Engineer: What surface does this nanobody cover on its target, a DNA-binding helix-turn-helix protein from Bacillota?

Target sequence: MCKADYTENVKLAILWSVIKLKNRVQELRKQRRLSQSELADAVEVTRQTIISLENGKYNASLMLAHKIARYFDLTIEEVFLFEEDE

Starting nanobody: QVQLVESGGGLVQSGDSLRLSCTASGRLSDFNMVGWYRQAPGKRRELVADIRKRGGAFYADSVKGRFTISRDNTKDTVYLQMNSLKPEDTAVYYCNAFLGKQLVNYWGKGTQVTVSS

Modelled complex:
Amino acid sequence: MCKADYTENVKLAILWSVIKLKNRVQELRKQRRLSQSELADAVEVTRQTIISLENGKYNASLMLAHKIARYFDLTIEEVFLFEEDE
Amino acid sequence: QVQLVESGGGLVQSGDSLRLSCTASGRLSDFNMVGWYRQAPGKRRELVADIRKRGGAFYADSVKGRFTISRDNTKDTVYLQMNSLKPEDTAVYYCNAFLGKQLVNYWGKGTQVTVSS
């Protein structure tokens, strides 16, 4: 692996640190009048996980995304909005 | 627009039971969730119970084991059976229906439940 390949990997890591998946978790939770703790209990994660997810600082695992979507009776794509950088 | 009409509220004594009903003007089975919220004076409106389109139910911890939600899609009606009522259950109870894709809630006008000690 040459230095150029290493530098590109660092650039990609920096790019990934600014890419954040948008989601509708906060809207859905507030529409259902649930606290962050109540939602966390329902999908079996910590309150901090819900806070981080709603603030865009955490991309949900596939299993967490599934649990949240099923809790609201929606598809994953109806709750998590996948966007790509141009 | 869907209209939701609640009935069955009233004044009862601690330990009594009540059954609330909510009839929808549209197909109840079209909603992602249908259920019941309540609001006591000076408090936020809070979820009591709801039932999913696929039949799963969720209950607030304060009512688990005492309240049972059910629905009859042929009558477009959702029910809340409230057993072992306590004074802290005193509130206006609101029927709710939720379309998750549209982020739209429909609410009934509410029915008063008062539980005396």
């Amino acid at each position: 692996m040459c230095k150029a390949d290493y530098t590109e990997n660092v650039k990609l890591a920096i790019l990934w640190s600014v890419i954040k998946l948008k989601n509708r978790v906060q809207e859905l939770r507030k529409q259902r009048r649930l606290s962050q703790s109540e939602l966390a209990d329902a999908v079996e994660v910590t309150r901090q996980t819900i806070i981080s997810l709603e603030n865009g600082k955490y991309n949900a695992s596939l299993m967490l995304a599934h649990k949240i979507a099923r809790y609201f009776d929606l598809t994953i794509e109806e709750v998590f909005l996948f966007e790509e950088d141009e | 627009q869907v209209q939701l009409v609640e009935s069955g509220g009233g004044l009862v004594q601690s330990g009594d039971s009540l059954r609330l009903s909510c009839t929808a003007s549209g197909r109840l089975s079209d909603f992602n969730m249908v259920g019941w919220y309540r609001q006591a004076p000076g408090k936020r409106r809070e979820l009591v119970a709801d039932i999913r389109k696929r039949g799963g139910a969720f209950y607030a911890d304060s009512v688990k084991g005492r309240f049972t939600i059910s629905r009859d899609n042929t009558k477009d009606t959702v029910y809340l059976q409230m057993n072992s009522l306590k004074p802290e259950d005193t509130a206006v109870y609101y029927c709710n229906a939720f379309l998750g894709k549209q982020l739209v809630n429909y609410w009934g006008k509410g029915t008063q439940v008062t539980v005396s000690s």

Analyst: A patch of helices and loops around target R32, with nonpolar L28, Y71 and F72 bordered by charged residues such as R24, D73 and E78. Numbering is sequential along each chain, rather than by an antibody scheme. All structures and binding effects here are predictions, not laboratory measurements.

Engineer: Would K101R, in CDR3, make the binder better?

Analyst: Probably not; predicted binding looks unchanged. The lysine rests against target E78. Arginine adds a salt bridge there and a backbone hydrogen bond to target R24, but binder R44 loses its bonds to target R33 and E38, perhaps cancelling the gain. The starting design stays.

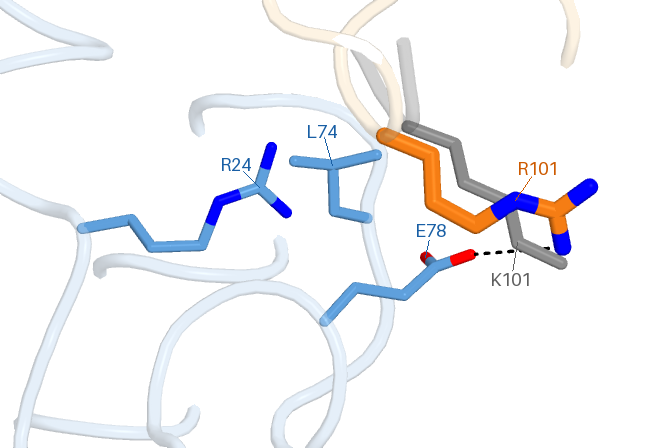
K101R near target R24, L74 and E78, with the old side chain gray, the new one orange and target residues blue. Here and below, any dashes link polar atoms that lie close in one sampled model; the text goes by what most predictions agree on, which may be fewer bonds.

Engineer: Is F98E, also in CDR3, likely to make the binder stickier?

Analyst: No, likely far less sticky. The phenylalanine lies against target L28 and R32, and the variant has no reliable placement. Glutamate presumably suits that partly greasy spot poorly, despite the nearby positive charge.

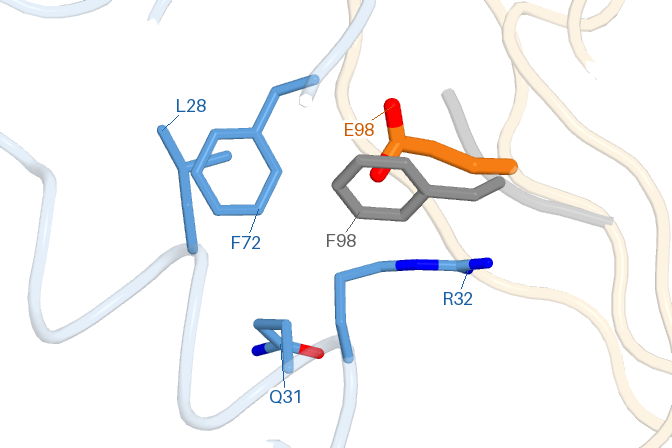
F98E laid onto the earlier pose, near target L28, Q31, R32 and F72.

Engineer: Claim: F98I/G100P binds better than the best design so far. Agree or disagree?

Analyst: Disagree; it is predicted to bind worse, with an uncertain pose. Isoleucine removes the flat ring, while proline stiffens CDR3 where glycine grazes target L28 and L74. Either could be responsible.

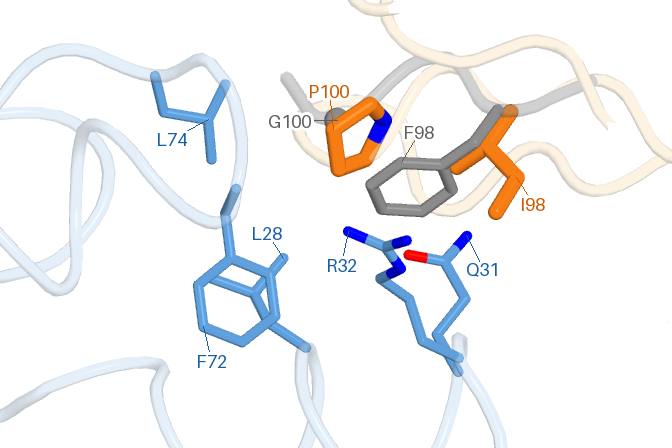
F98I/G100P near target L28, R32 and L74.

Engineer: Does R52W/R54E/L103N reduce binding?

Analyst: Yes, sharply in the prediction, and no dependable complex emerges. In CDR2, R52 hydrogen-bonds to the backbone of target Y71, and R54 sits near the like-charged target R70. In CDR3, L103 touches target R24, E27 and L28. Any charge relief from glutamate may be outweighed by disturbing the other positions.

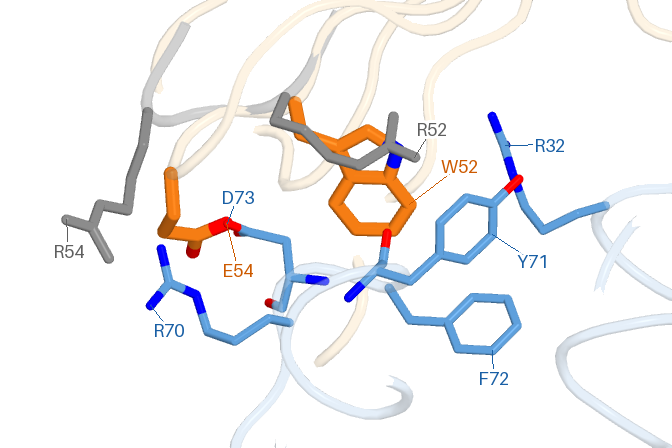
R52W/R54E laid onto the earlier pose, near target R70, Y71 and D73.

Engineer: With M33I/F58Y/K101R, is binding tightened or loosened?

Analyst: Tightened, by the look of the prediction. In CDR1, isoleucine keeps methionine's contacts with target R32 and F72. In CDR2, tyrosine stays against target Y71 and also reaches A42. R101 again bridges to target E78, and binder R44 again loses its bonds. Since K101R alone looks neutral, the other swaps probably matter, though neither is isolated. This becomes the best design so far.

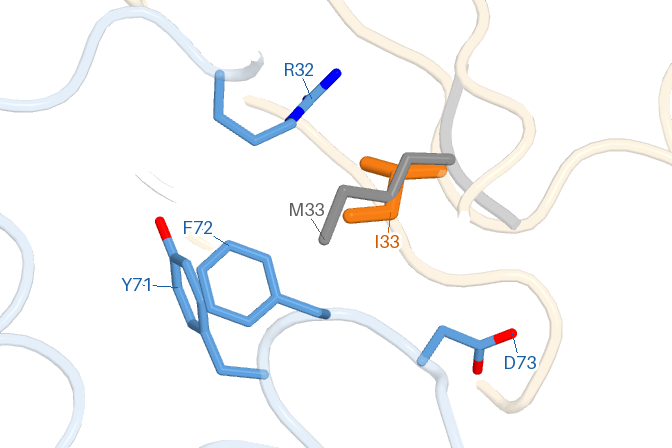
M33I near target R32, Y71 and F72.

Engineer: How would N96Y change the interaction?

Analyst: It would weaken it greatly, the prediction says. This CDR3 asparagine hydrogen-bonds to target R32. The variant cannot be placed with confidence, and tyrosine may simply be too bulky there.

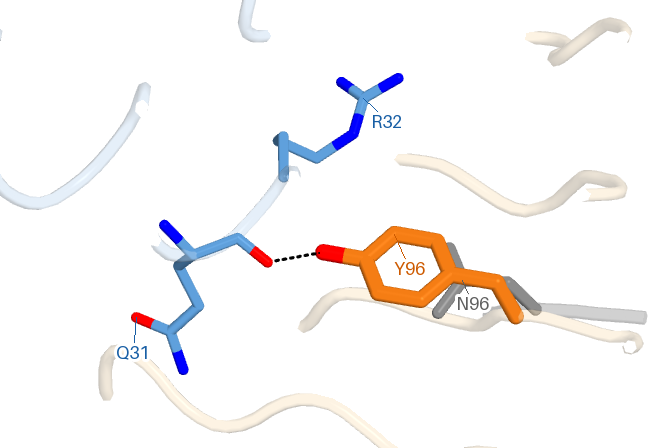
N96Y near target Q31 and R32.

Engineer: Would N32H, in CDR1, make the binder better?

Analyst: Probably not; the prediction looks worse. The asparagine hydrogen-bonds to target D73 and its backbone. With histidine the pose shifts, putting this residue against target D41 and A42, and binder R52 and Y58 lose hold of target Y71. Asparagine seems to help set the binder's position.

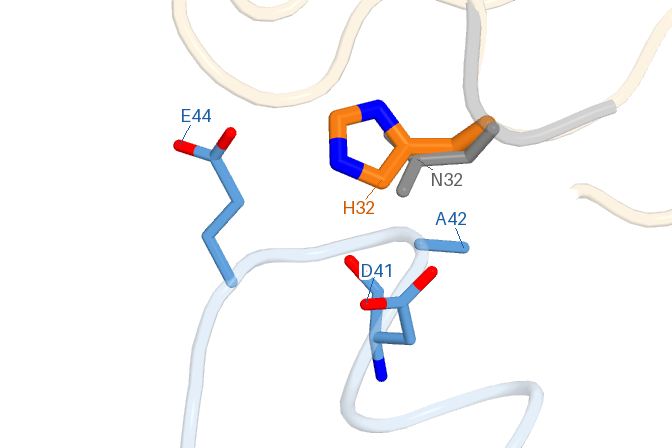
N32H near target D41, A42 and E44, with the old binder laid onto the new pose.

Engineer: Is Y58R likely to make the binder stickier?

Analyst: No, likely much less sticky, with no trustworthy pose. Both phenylalanine and tyrosine settle against target Y71, so a flexible, charged chain is probably a poor substitute for a ring.

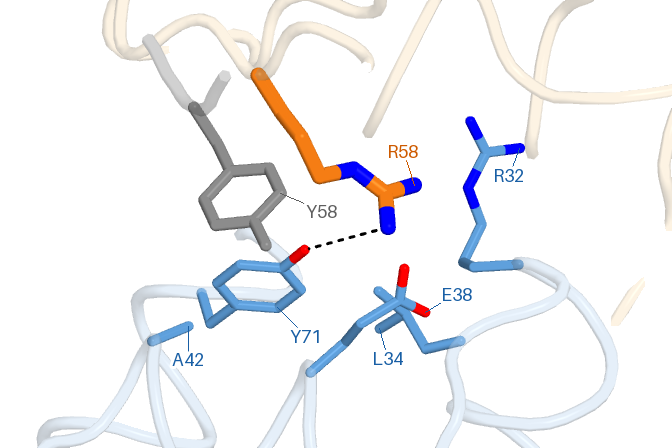
Y58R near target E38, A42 and Y71.

Engineer: Claim: F98Y/G100A/L103E is the better binder. Agree or disagree?

Analyst: Disagree; its computed binding is worse. Y98 adds a hydrogen bond to target Q31, and A100 touches target L74. E103 forms a salt bridge with target R24, but gives up leucine's contact with L28 and sits near the negative E27. Binder N32 and N105 also lose hydrogen bonds. The new contacts apparently fail to cover those costs.

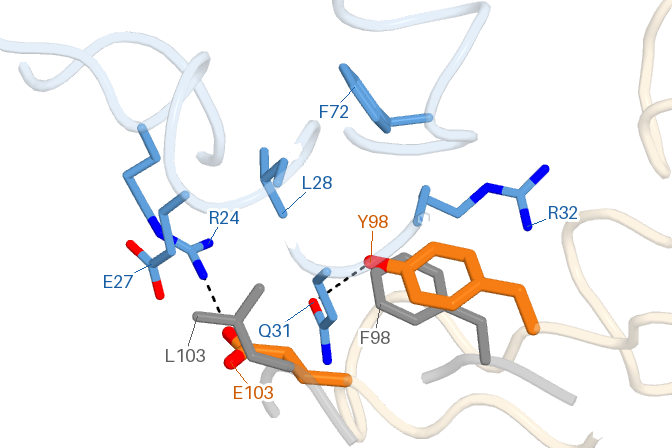
F98Y/L103E near target R24, E27, L28, Q31 and R32.

Engineer: Does D50Y/F98M reduce binding?

Analyst: Yes, a large drop is predicted, and the placement is unresolved. Tyrosine removes the CDR2 salt bridge to target R32, while methionine replaces the ring lying against that same arginine. Their effects can't be separated.

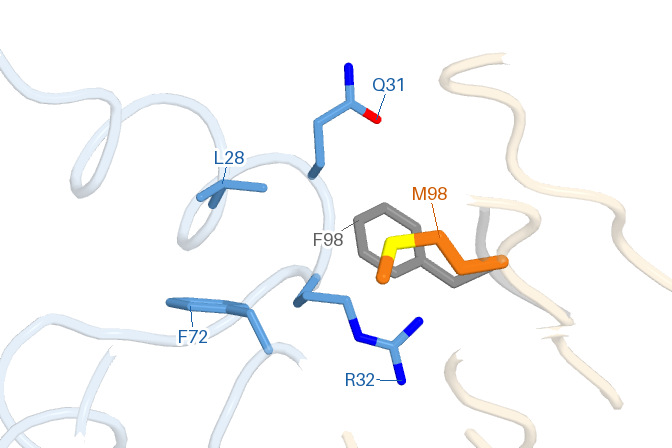
F98M laid onto the earlier pose, near target L28, Q31, R32 and F72.

Engineer: With R52K/F98L/N105S, is binding tightened or loosened?

Analyst: Loosened, as modelled. L98 still touches target R32, and S105 in CDR3 still hydrogen-bonds to target Q31. But K52 lacks arginine's bond to the target Y71 backbone, binder N32 loses its grip on the target D73 side chain, and binder I33 leaves target F72. Those losses may explain it.

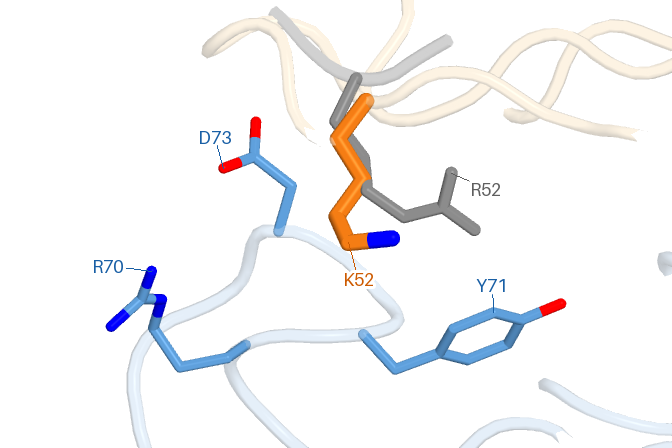
R52K near target R70, Y71 and D73.

Engineer: How would K53R, in CDR2, change the interaction?

Analyst: It would strengthen it, by prediction. Both side chains only brush target D73, so the contacts don't explain the gain. The swap joins the best design so far.

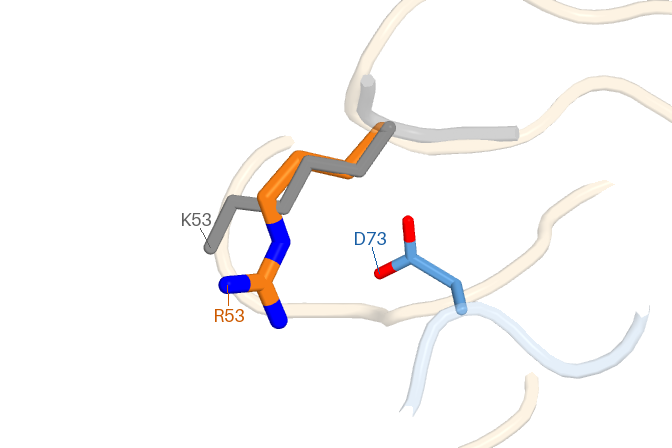
K53R near target D73.

Engineer: Would R53T/R54H make the binder better?

Analyst: Probably, yes; predicted binding improves. T53 remains marginal. Where R54 only skims target D73, H54 nestles against it and hydrogen-bonds through both backbone and side chain, although binder N32 loses its bond to that aspartate's side chain. Histidine is the plausible contributor, but it isn't tested alone. Both swaps carry forward.

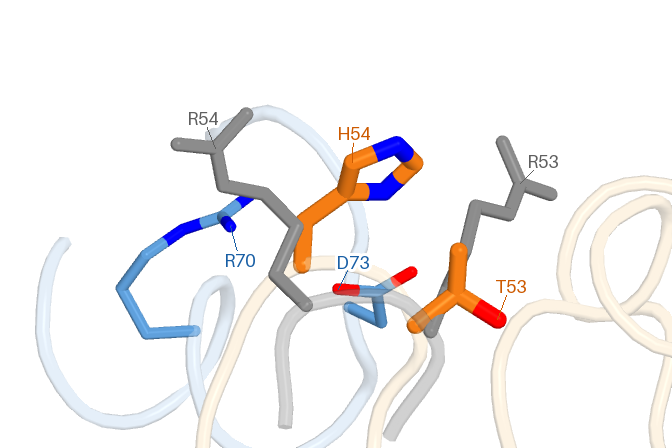
R53T/R54H near target R70 and D73.

Engineer: Is F98Y alone likely to make the binder stickier?

Analyst: No, likely far less sticky, and its pose is doubtful. F98 now lies against target L28, Q31 and R32, where an added hydroxyl may fit poorly. Tyrosine does find a place in the earlier round with G100A/L103E, so the penalty may depend on its surroundings.

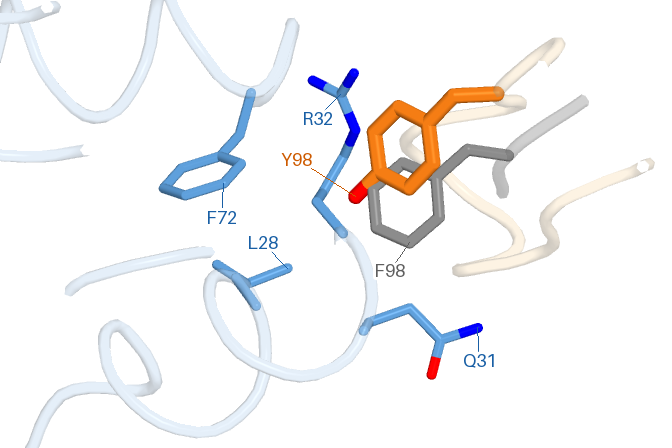
F98Y near target L28, Q31, R32 and F72.

Engineer: Claim: N32G/R52F/N105V improves on the best design so far. Agree or disagree?

Analyst: Disagree; it is predicted to bind far worse, with no convincing arrangement. The original residues hydrogen-bond to the backbones of target D73, Y71 and Q31, respectively. None of the replacements has a side chain able to do that, which may be the cause.

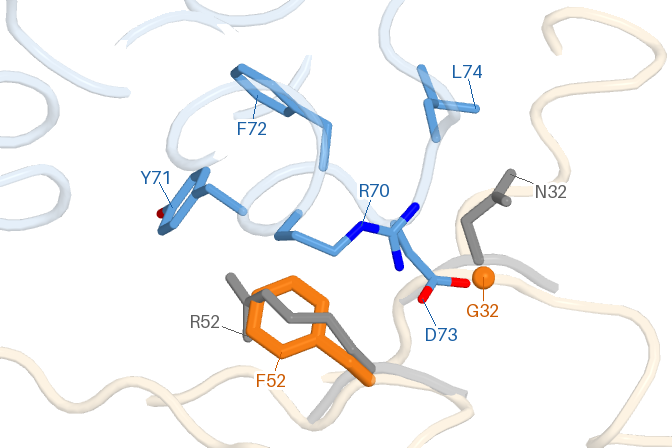
N32G/R52F laid onto the earlier pose, near target Y71, F72 and D73.

Engineer: Does L103Q/N105T reduce binding?

Analyst: Yes, computed binding falls steeply, and the pose is unclear. Glutamine puts a polar group where leucine meets target E27, L28 and Q31. Threonine is shorter than the asparagine that bonds to target Q31 and R32. Either mismatch could matter.

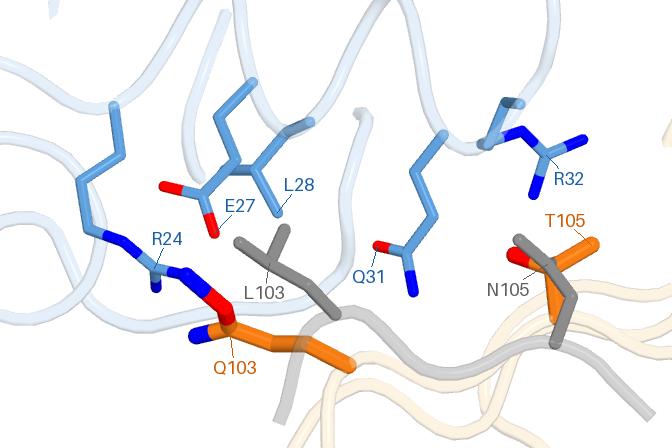
L103Q/N105T near target E27, L28, Q31 and R32.

Engineer: Which design comes out best overall?

Analyst: The one carrying M33I/R53T/R54H/F58Y/K101R. It is predicted to bind far better than the start, with a confidently modelled interface.

Final nanobody: QVQLVESGGGLVQSGDSLRLSCTASGRLSDFNIVGWYRQAPGKRRELVADIRTHGGAYYADSVKGRFTISRDNTKDTVYLQMNSLKPEDTAVYYCNAFLGRQLVNYWGKGTQVTVSS

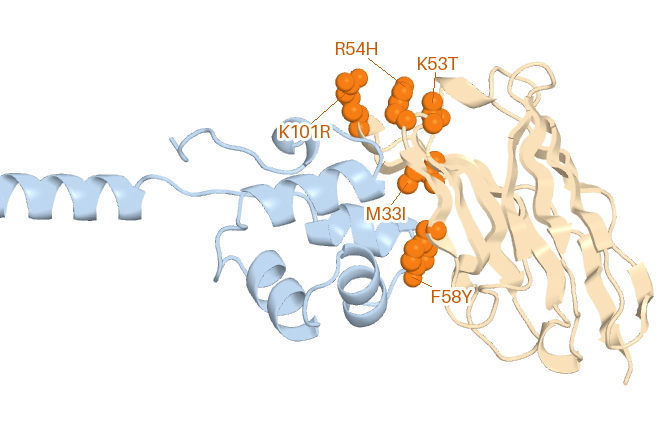
The final complex, with the target pale blue, the binder pale orange and side chains that differ from the start as orange spheres.

Engineer: What does this target want from a binder?

Analyst: The predictions favor surrounding target R32 with an acid at binder position 50, a compact hydrogen-bonding residue at 96, and nonpolar or aromatic contact from I33, Y37 and F98. Near target Y71, they favor a ring at 58 and arginine at 52. Binder N32, N105 and H54 supply hydrogen bonds to target D73 and Q31. Leucine at 103 covers target L28, and R101 pairs with target E78, though without a gain alone.

They argue against replacing binder F98, even with tyrosine, against bulk at 96, histidine at 32 and arginine at 58. Variants that change 50, 52, 103 or 105 also fare worse, but always with several swaps together, so those preferences are less certain.